# A nanobody against a staphylococcal IS110 family transposase

The surface this nanobody covers on the *Staphylococcus* IS110 family transposase is made of β-strands and an adjoining helix, with a mixture of aromatic, charged and polar side chains.

Target sequence, possibly a single domain of the protein: MNYLGVDISKRSSVVAHYHNDQFQREFTIQNNKNGYNYLLKYLNDLDYLQIIFESTGIYSRGMTRFCRINQINYIEMNPLEAKFRT

Starting nanobody: QVQLVESGGGLVQAGGSLRLSCAASGFTVSTVNVYWYRQAPGKEREWVAAILPHSGSLRYADSVKGRFTISRDNAKNTVYLQMNSLKPEDTAVYYCNVDYVYSDGSVTLYWGQGTQVTVSA

The two are predicted to dock like this:
């Protein structure tokens, strides 16, 4: 089970990758074409993938679109639920 | 240009210690995440430890927790892996790695050449 927790800000996002509950990598992307292209490349060989991020309105829409276009399972959390997990 | 050079590997008896160095050039090591990986013969490369300046965290694989310590010397632009209580199963080539983010948002992975660690019984 590959798991990505994403902390979305206005211009960048911090991605934390876990595999079978073990930390693998944490990295930053810019919220632009090049950043999302890198994220897609990083995910290319991962099976059983889920992405989780807080719903932050306008700033989280890019991640939602990325997941939908690429058929990636995702969970959008409300701000209270995200606070308990950070 | 971004470059990473590992050093400090060698042959050591079980129970012994080594300190690996990852000397960085072309960027400031304190501003990026730095990872140690290792690869034993016939096995896939596995993650060992990370120093994460964004979150301020040090992370370790379960197999090395309590025995290995990652640290950074900013004056030398170098990351270390202190390896204590070494076991034969720690035998591997050890690599340091960064993902460097350019101003246009592109990301490049940089790897060092690796340093061999051999732990004899």
């Amino acid at each position: 089970m590959n798991y990505l927790g994403v902390d979305i800000s206005k211009r960048s996002s911090v991605v934390a990758h876990y595999h079978n509950d073990q930390f693998q990598r944490e990295f930053t992307i810019q919220n632009n074409k090049n950043g999302y292209n890198y994220l897609l490349k990083y995910l290319n060989d991962l099976d059983y993938l889920q992405i989780i991020f807080e719903s932050t309105g306008i700033y989280s829409r890019g991640m939602t679109r990325f997941c939908r276009i690429n058929q990636i399972n995702y969970i959008e959390m409300n701000p209270l639920e995200a606070k308990f997990r950070t | 240009q971004v470059q990473l050079v590992e050093s400090g590997g060698g042959l050591v008896q079980a129970g012994g210690s080594l300190r690996l160095s990852c000397a960085a050039s072309g960027f400031t090591v304190s501003t990026v995440n730095v990872y140690w990986y290792r690869q034993a013969p016939g096995k896939e490369r596995e993650w060992v430890a990370a120093i994460l300046p964004h979150s301020g965290s040090l992370r370790y694989a379960d197999s090395v927790k309590g025995r290995f310590t990652i640290s950074r010397d900013n004056a030398k632009n170098t990351v270390y892996l202190q390896m204590n209580s070494l076991k034969p199963e720690d035998t591997a080539v050890y690599y340091c790695n960064v993902d460097y983010v350019y101003s246009d948002g592109s990301v490049t992975l940089y790897w060092g050449q690796g340093t061999q660690v051999t732990v004899s019984a």

Residues are numbered sequentially along each chain, without an antibody numbering scheme. At the start, the binder's CDR1, CDR2 and framework lie mainly against the strand carrying target Phe23, Arg25 and Glu26. CDR3 also meets Arg25 and reaches across to Asn34 and Tyr38 in the helix.

All structures and effects on binding here are computed, and none is measured. Each variant is built on the best design so far, the baseline, and compared with it.

## 1. Position 104

The first variant has glycine in place of binder Asp104, a CDR3 residue whose backbone hydrogen-bonds to target Asn32 and Asn34. With this mutation, contact with the target is predicted to weaken greatly, and no reliable complex emerges. Glycine could make the same backbone bonds, so the loss may come from added flexibility in the loop.

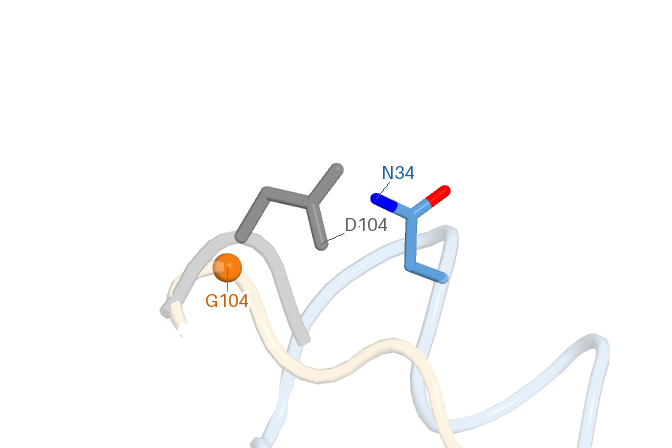
Glycine in place of Asp104 near target Asn34, with the old side chain gray, the new residue orange and the target blue. Only one of the repeated predictions is pictured each time, with dashes for its possible hydrogen bonds; the discussion ignores those that don't recur across predictions.

## 2. Positions 35, 105 and 106

Here the binder takes aspartate in place of Tyr35, proline in place of Gly105 and histidine in place of Ser106. Tyr35, in CDR1, rests on target Arg25 and hydrogen-bonds to the backbone of Glu26. In CDR3, Gly105 grazes target Gln30, Asn32, Asn34 and Gly35, and Ser106 grazes Asn34.

The prediction places this variant far below the baseline, without a trustworthy binding geometry. Losing the ring or constraining the loop with proline could each do harm, but the effects cannot be separated.

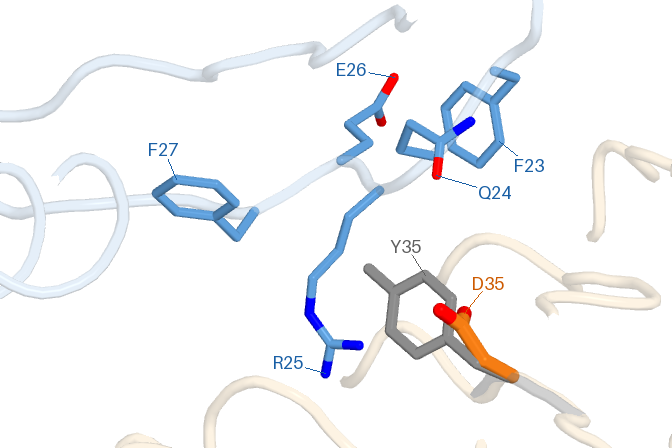
Aspartate in place of Tyr35, laid onto the earlier design's pose, with target Phe23 through Phe27.

## 3. Position 105

This variant puts asparagine in place of binder Gly105, which skims the start of the target helix. The mutation is expected to make the binder far inferior to the baseline, and its placement becomes uncertain. The loop may have no room for a side chain here, or may need backbone angles that glycine adopts most easily.

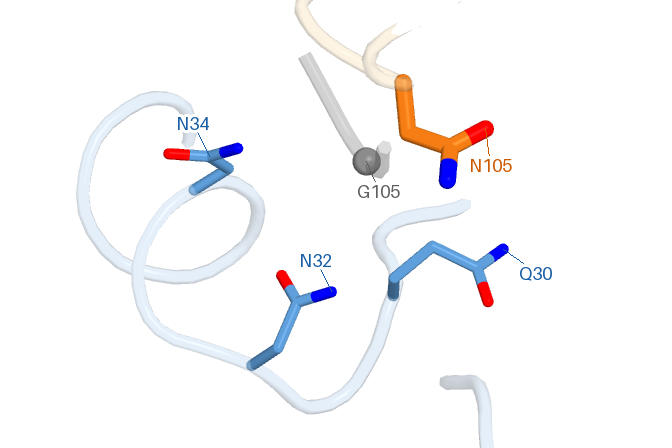
Asparagine in place of Gly105, with target Gln30, Asn32 and Asn34.

## 4. Positions 97, 99 and 109

CDR3 receives glycine in place of Asn97, threonine in place of Asp99 and histidine in place of Leu109. Asn97 hydrogen-bonds to target Arg25, Asp99 forms a salt bridge with it, and Leu109 lightly touches both it and Tyr38.

Together, the mutations appear in the model to disfavor binding strongly, leaving no dependable complex. Stripping the arginine of polar partners is a plausible cause, though no single mutation can be blamed.

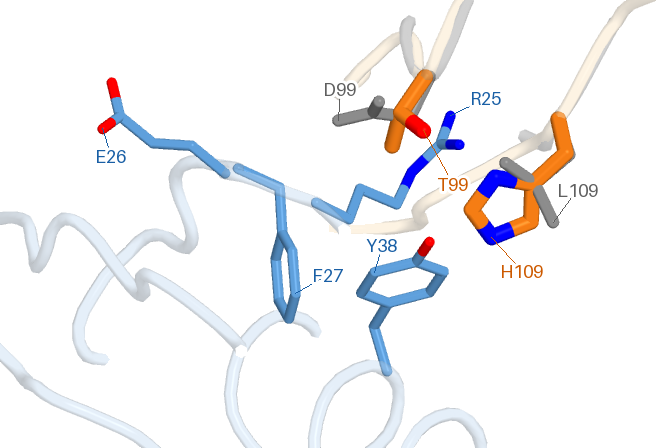
Threonine in place of Asp99 and histidine in place of Leu109, laid onto the earlier design's pose, with target Arg25, Glu26, Phe27 and Tyr38.

## 5. Position 35

Phenylalanine in place of binder Tyr35 keeps the ring that lies on target Arg25 and removes the hydroxyl. Contact should weaken sharply, according to the prediction, which finds no convincing way to seat the binder. A ring alone seems insufficient, probably because it cannot hydrogen-bond to the backbone of target Glu26.

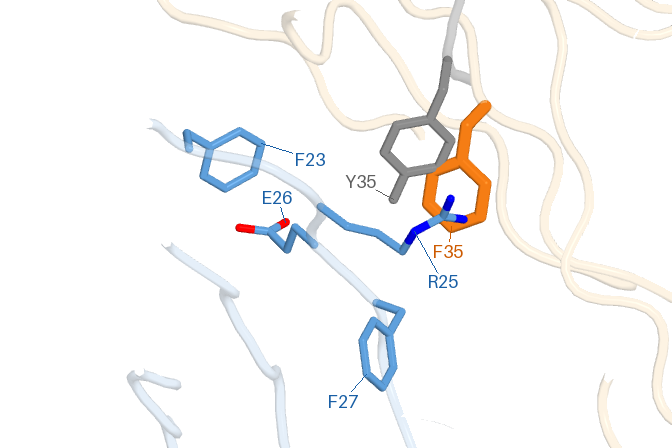
Phenylalanine in place of Tyr35, with target Phe23, Arg25, Glu26 and Phe27.

## 6. Position 98

Next comes serine in place of binder Val98, a CDR3 residue only marginally in contact with target Arg25. The computed result is about level with the baseline, which is retained. Serine makes the same glancing contact, suggesting that this side chain contributes little to the interface.

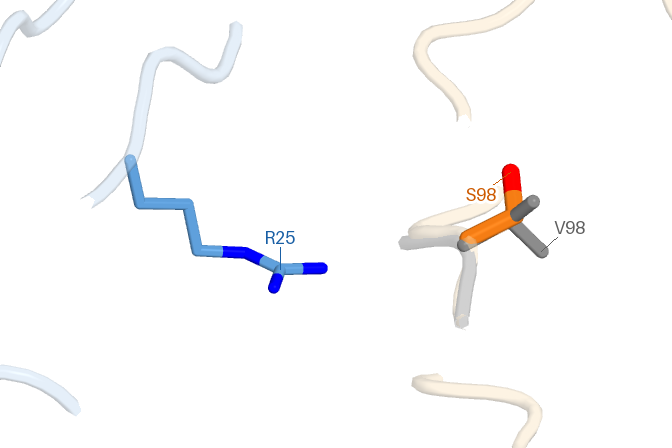
Serine in place of Val98, with target Arg25.

## 7. Position 50

This variant has glycine in place of binder Ala50, a CDR2 residue that just reaches target Phe23. The mutation is predicted to leave the binder far inferior to the baseline, with no settled position on the target. So faint a contact does not explain the loss, although the methyl group may support the binder's own strand.

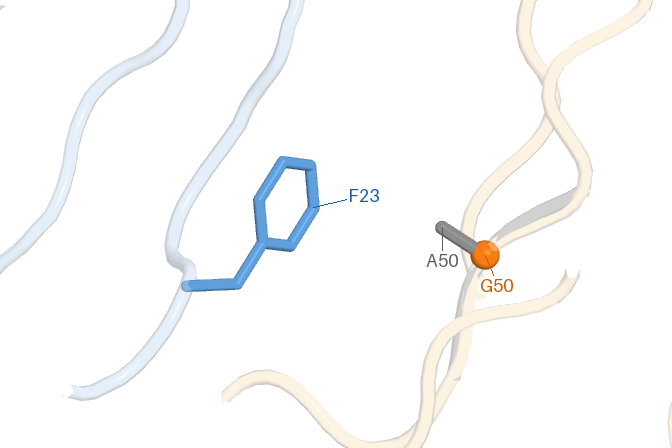
Glycine in place of Ala50, laid onto the earlier design's pose, with target Phe23.

## 8. Position 106

The mutation here is valine in place of binder Ser106, which brushes target Asn34 from CDR3. Taken on its own, it appears to favor binding in the model, and the variant becomes the baseline. Valine packs against Asn34, so its larger, branched side chain probably fills space that serine leaves open.

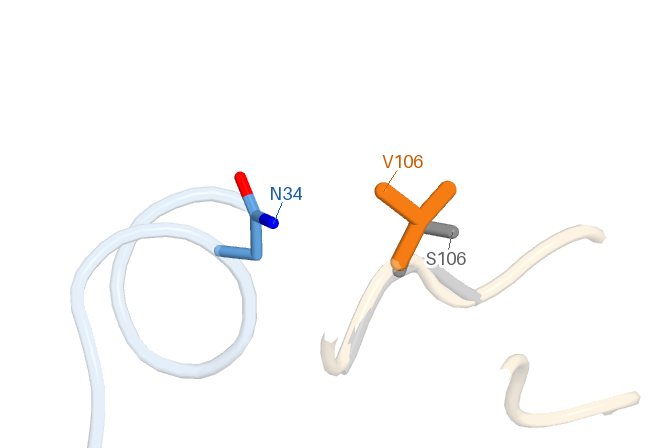
Valine in place of Ser106, with target Asn34.

## 9. Position 35

On the Val106 baseline, histidine goes in place of binder Tyr35, the ring against target Arg25 that also bonds to the Glu26 backbone. Contact is predicted to weaken greatly, and no credible complex forms. Histidine offers both a ring and a polar group, but it is shorter and may not reach the same partners in this setting.

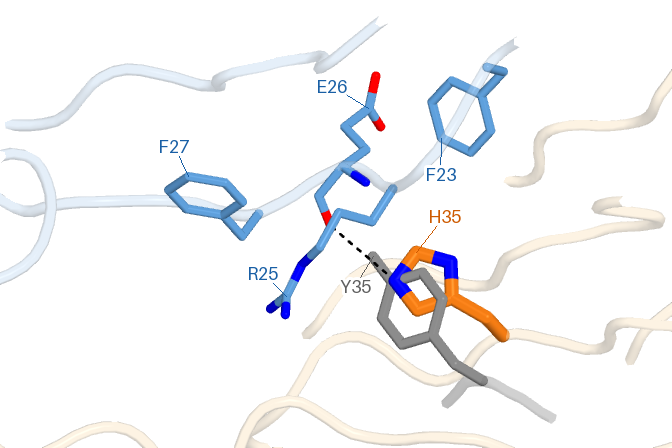
Histidine in place of Tyr35, with target Phe23, Arg25, Glu26 and Phe27.

## 10. Position 97

Leucine in place of binder Asn97 exchanges the CDR3 amide that hydrogen-bonds to target Arg25 for a hydrocarbon of similar size. The prediction puts it below the baseline. Leucine only grazes the arginine, and binder Tyr37 in the framework also loses its hydrogen bond to that residue. Asn97 may therefore help hold Arg25 where other partners can reach it.

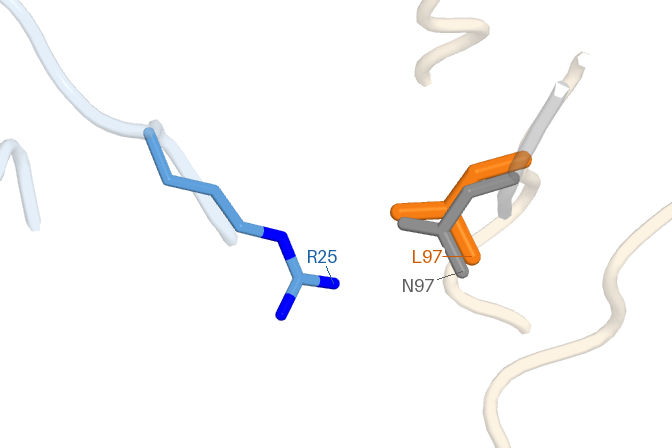
Leucine in place of Asn97, with target Arg25.

## 11. Positions 28, 35 and 104

The binder now takes alanine in place of Thr28, histidine in place of Tyr35 and glycine in place of Asp104. Thr28, in CDR1, has no consistent target contact. Tyr35 engages target Arg25 and Glu26, and the Asp104 backbone engages Asn32 and Asn34.

This combination is expected to be far inferior to the baseline and yields no reliable complex. The histidine and glycine have each fared badly alone, so we learn little about the alanine.

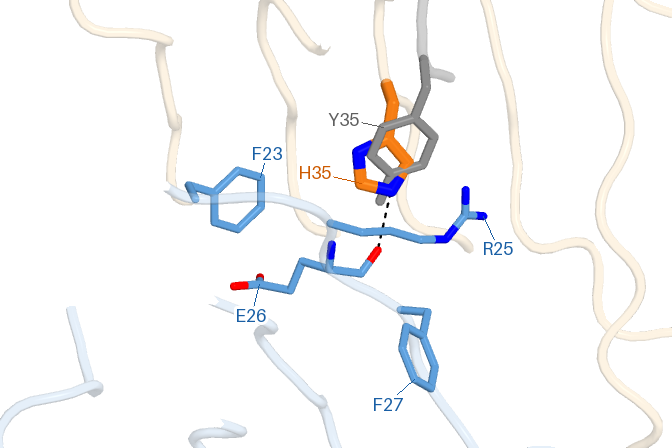
Histidine in place of Tyr35, with target Phe23, Arg25, Glu26 and Phe27.

## 12. Position 104

Glycine in place of binder Asp104 returns as a single mutation, now with Val106 nearby, at the site of the backbone bonds to target Asn32 and Asn34. It appears to disfavor modelled binding strongly, again leaving the placement unresolved. The added packing from valine seems unable to make up for what may be a looser loop.

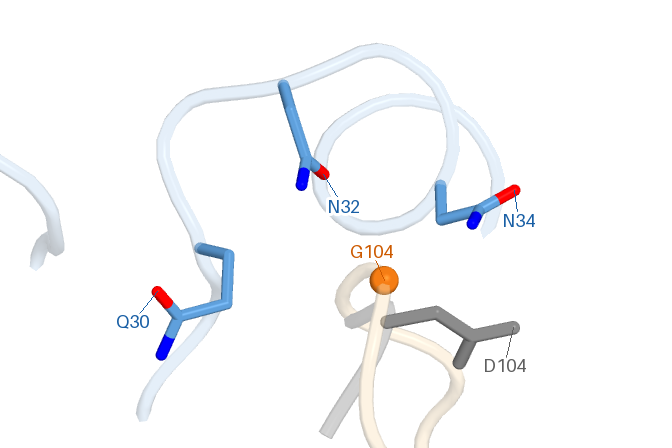
Glycine in place of Asp104, with target Gln30, Asn32 and Asn34.

## 13. Positions 35, 53 and 109

This variant combines histidine in place of Tyr35, valine in place of Pro53 and methionine in place of Leu109. Binder Tyr35 contacts target Arg25 and the Glu26 backbone, Pro53 in CDR2 has no steady contact, and Leu109 grazes Arg25 and Tyr38.

With these mutations, contact is predicted to strengthen, and all three pass into the baseline. His35 preserves the tyrosine's interactions, Val53 makes no steady contact, and Met109 packs against target Arg25 and Tyr42. Binder Tyr37 gains a hydrogen bond to the target Gln24 backbone, and binder Asp99 now rests on Phe27.

Since histidine alone fares badly on the same baseline, it appears to depend on one or both companions. Flexible methionine may fit the groove beside the helix better, or replacing proline may let CDR2 adjust, but neither is tested alone.

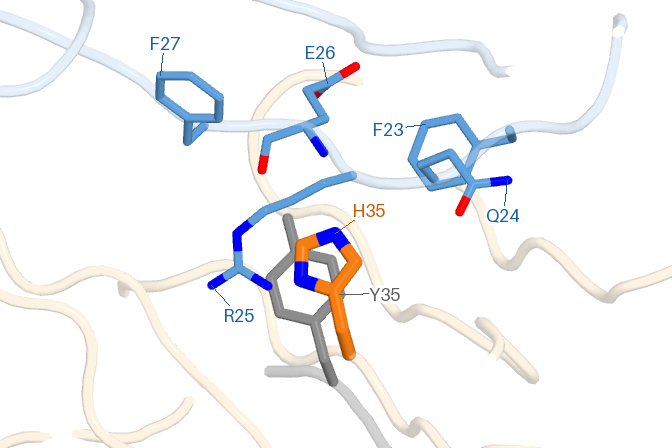
Histidine in place of Tyr35, with target Phe23 through Phe27.

## 14. Position 101

Here threonine goes in place of binder Val101, a CDR3 residue lightly touching target Thr28 and Gln30. The computed result is above the baseline, and the mutation is carried forward. The contacts remain just as light and do not explain the gain. Perhaps a hydroxyl suits these polar neighbors better than a methyl group.

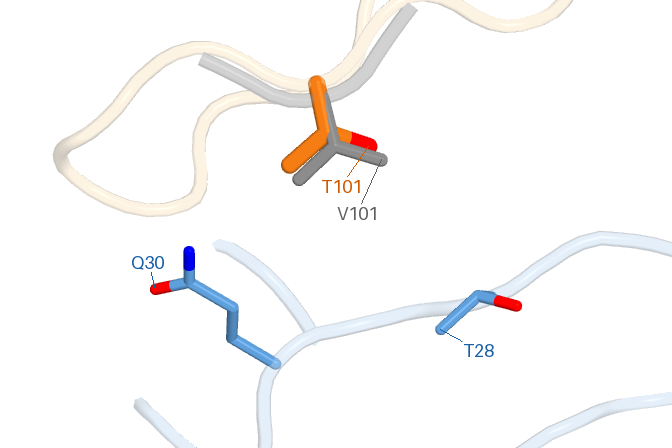
Threonine in place of Val101, with target Thr28 and Gln30.

## 15. Position 107

Isoleucine in place of binder Val107 lengthens the CDR3 side chain that sits against target Tyr38. It is expected to leave the binder about on par with the baseline, so valine stays. Isoleucine keeps Tyr38 and also reaches target Ile29, while binder Asp99 loses its contact with Phe27. The gain and loss may cancel.

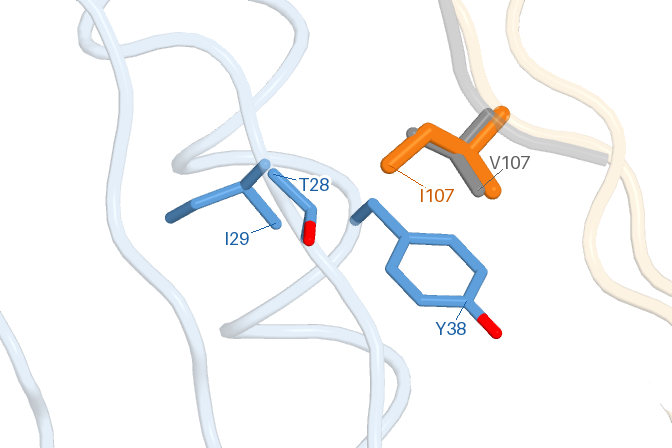
Isoleucine in place of Val107, with target Thr28, Ile29 and Tyr38.

## 16. Position 35

This variant has glutamine in place of binder His35, which now lies against target Arg25 and Glu26 and bonds to the latter's backbone. On its own, the mutation appears to disfavor predicted binding strongly.

Glutamine keeps the Arg25 contact but loses Glu26. Packing also disappears between binder Trp47 and target Gln24, binder Asp99 and target Tyr38, and binder Met109 and target Tyr42. A flexible amide seems unable to position the binder as the polar ring does.

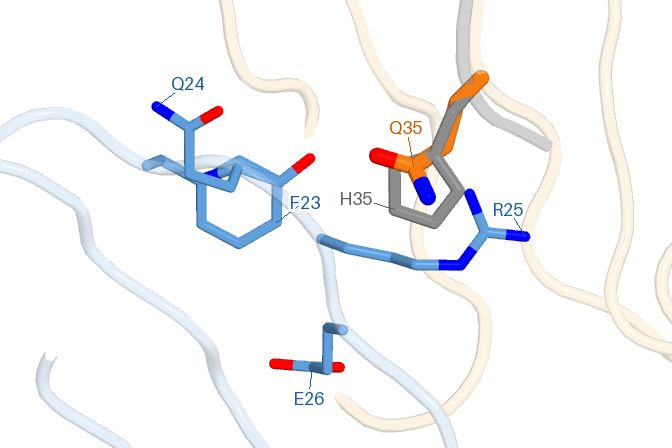
Glutamine in place of His35, with target Phe23 through Glu26.

## 17. Positions 35, 54 and 105

The binder receives isoleucine in place of His35, tyrosine in place of His54 and glutamine in place of Gly105. His35 engages target Arg25 and Glu26, His54 in CDR2 rests on Val14, and the Gly105 backbone by now hydrogen-bonds to Gln30.

Contact is predicted to weaken greatly, and no dependable complex results. Losing the polar ring at 35 and adding a side chain at 105 both echo earlier losses, so the effect of tyrosine remains unknown.

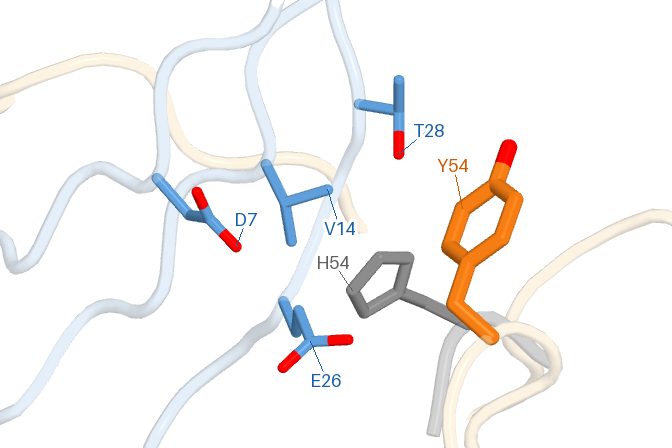
Tyrosine in place of His54, laid onto the earlier design's pose, with target Asp7, Val14, Glu26 and Thr28.

## 18. Position 35

Asparagine in place of binder His35 brings a short amide to the site facing target Arg25 and Glu26. The prediction places it below the baseline.

Asparagine only brushes Arg25 and loses Glu26. Binder Tyr37 gives up its bond to the target Gln24 backbone, binder Trp47 its packing on Gln24, and binder Asp99 its packing on Phe27. As with glutamine, polarity without a ring seems insufficient.

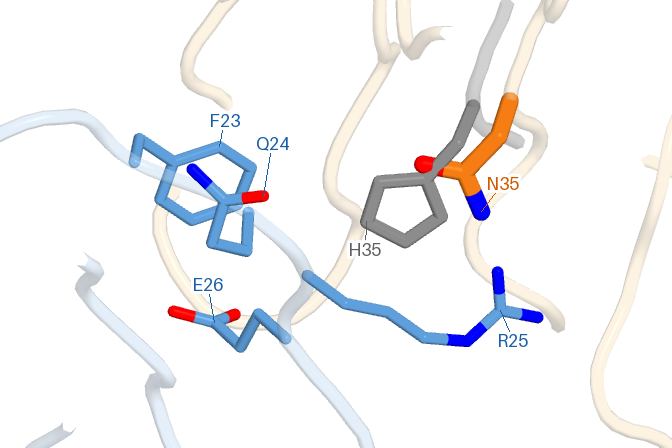
Asparagine in place of His35, with target Phe23 through Glu26.

## 19. Positions 52, 102 and 106

This variant has tyrosine in place of Leu52, serine in place of Tyr102 and threonine in place of Val106. Binder Leu52, in CDR2, packs against target Phe23 and Glu26. In CDR3, Tyr102 grazes Gln30 and Val106 rests on Asn34.

The combination is expected to be far inferior to the baseline, with no convincing placement. Tyrosine may crowd the strand, or the other mutations may unsettle CDR3, but their shares are unknown.

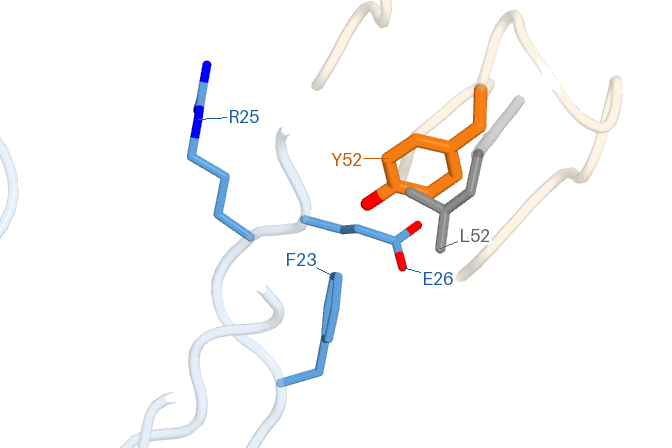
Tyrosine in place of Leu52, with target Phe23, Arg25 and Glu26.

## What this target wants from a binder

The best design is variant 14, carrying His35, Val53, Thr101, Val106 and Met109. It is predicted to bind far better than the starting nanobody, with moderate confidence in the modelled interface.

Final sequence: QVQLVESGGGLVQAGGSLRLSCAASGFTVSTVNVHWYRQAPGKEREWVAAILVHSGSLRYADSVKGRFTISRDNAKNTVYLQMNSLKPEDTAVYYCNVDYTYSDGVVTMYWGQGTQVTVSA

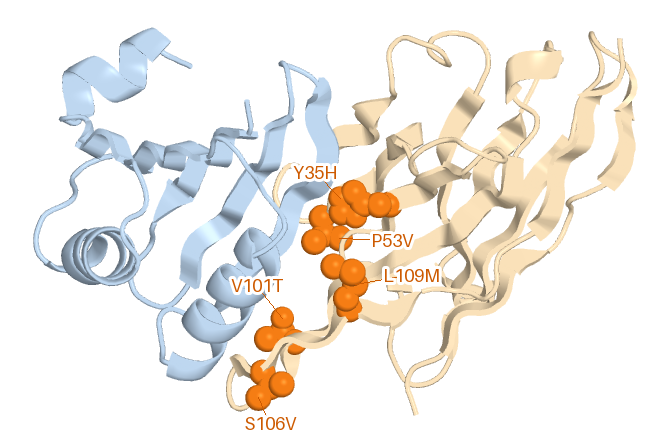
The final complex, with the target pale blue, the binder pale orange and the side chains that differ from the start as orange spheres.

The predictions favor surrounding target Arg25 with polar partners: hydrogen bonds from binder Tyr37 and Asn97 and a salt bridge from Asp99, with Met109 packed alongside. At binder position 35, they favor a polar ring that covers Arg25 and bonds to the Glu26 backbone. Tyrosine serves at the start, whereas histidine succeeds only in designs that also carry Val53 and Met109. Binder Trp47 and Leu52 cover target Phe23, though neither is tested alone.

Toward the helix, the predictions favor keeping binder Asp104 and Gly105, whose backbones bond to target Asn32, Asn34 and Gln30. They also favor valine at 106 against target Asn34, valine or isoleucine at 107 against Tyr38, and threonine at 101.

In the binder, they argue against phenylalanine or an amide at 35, leucine at 97, glycine at 50 or 104, and asparagine at 105. Even a residue that hardly touches the target can matter greatly to predicted binding.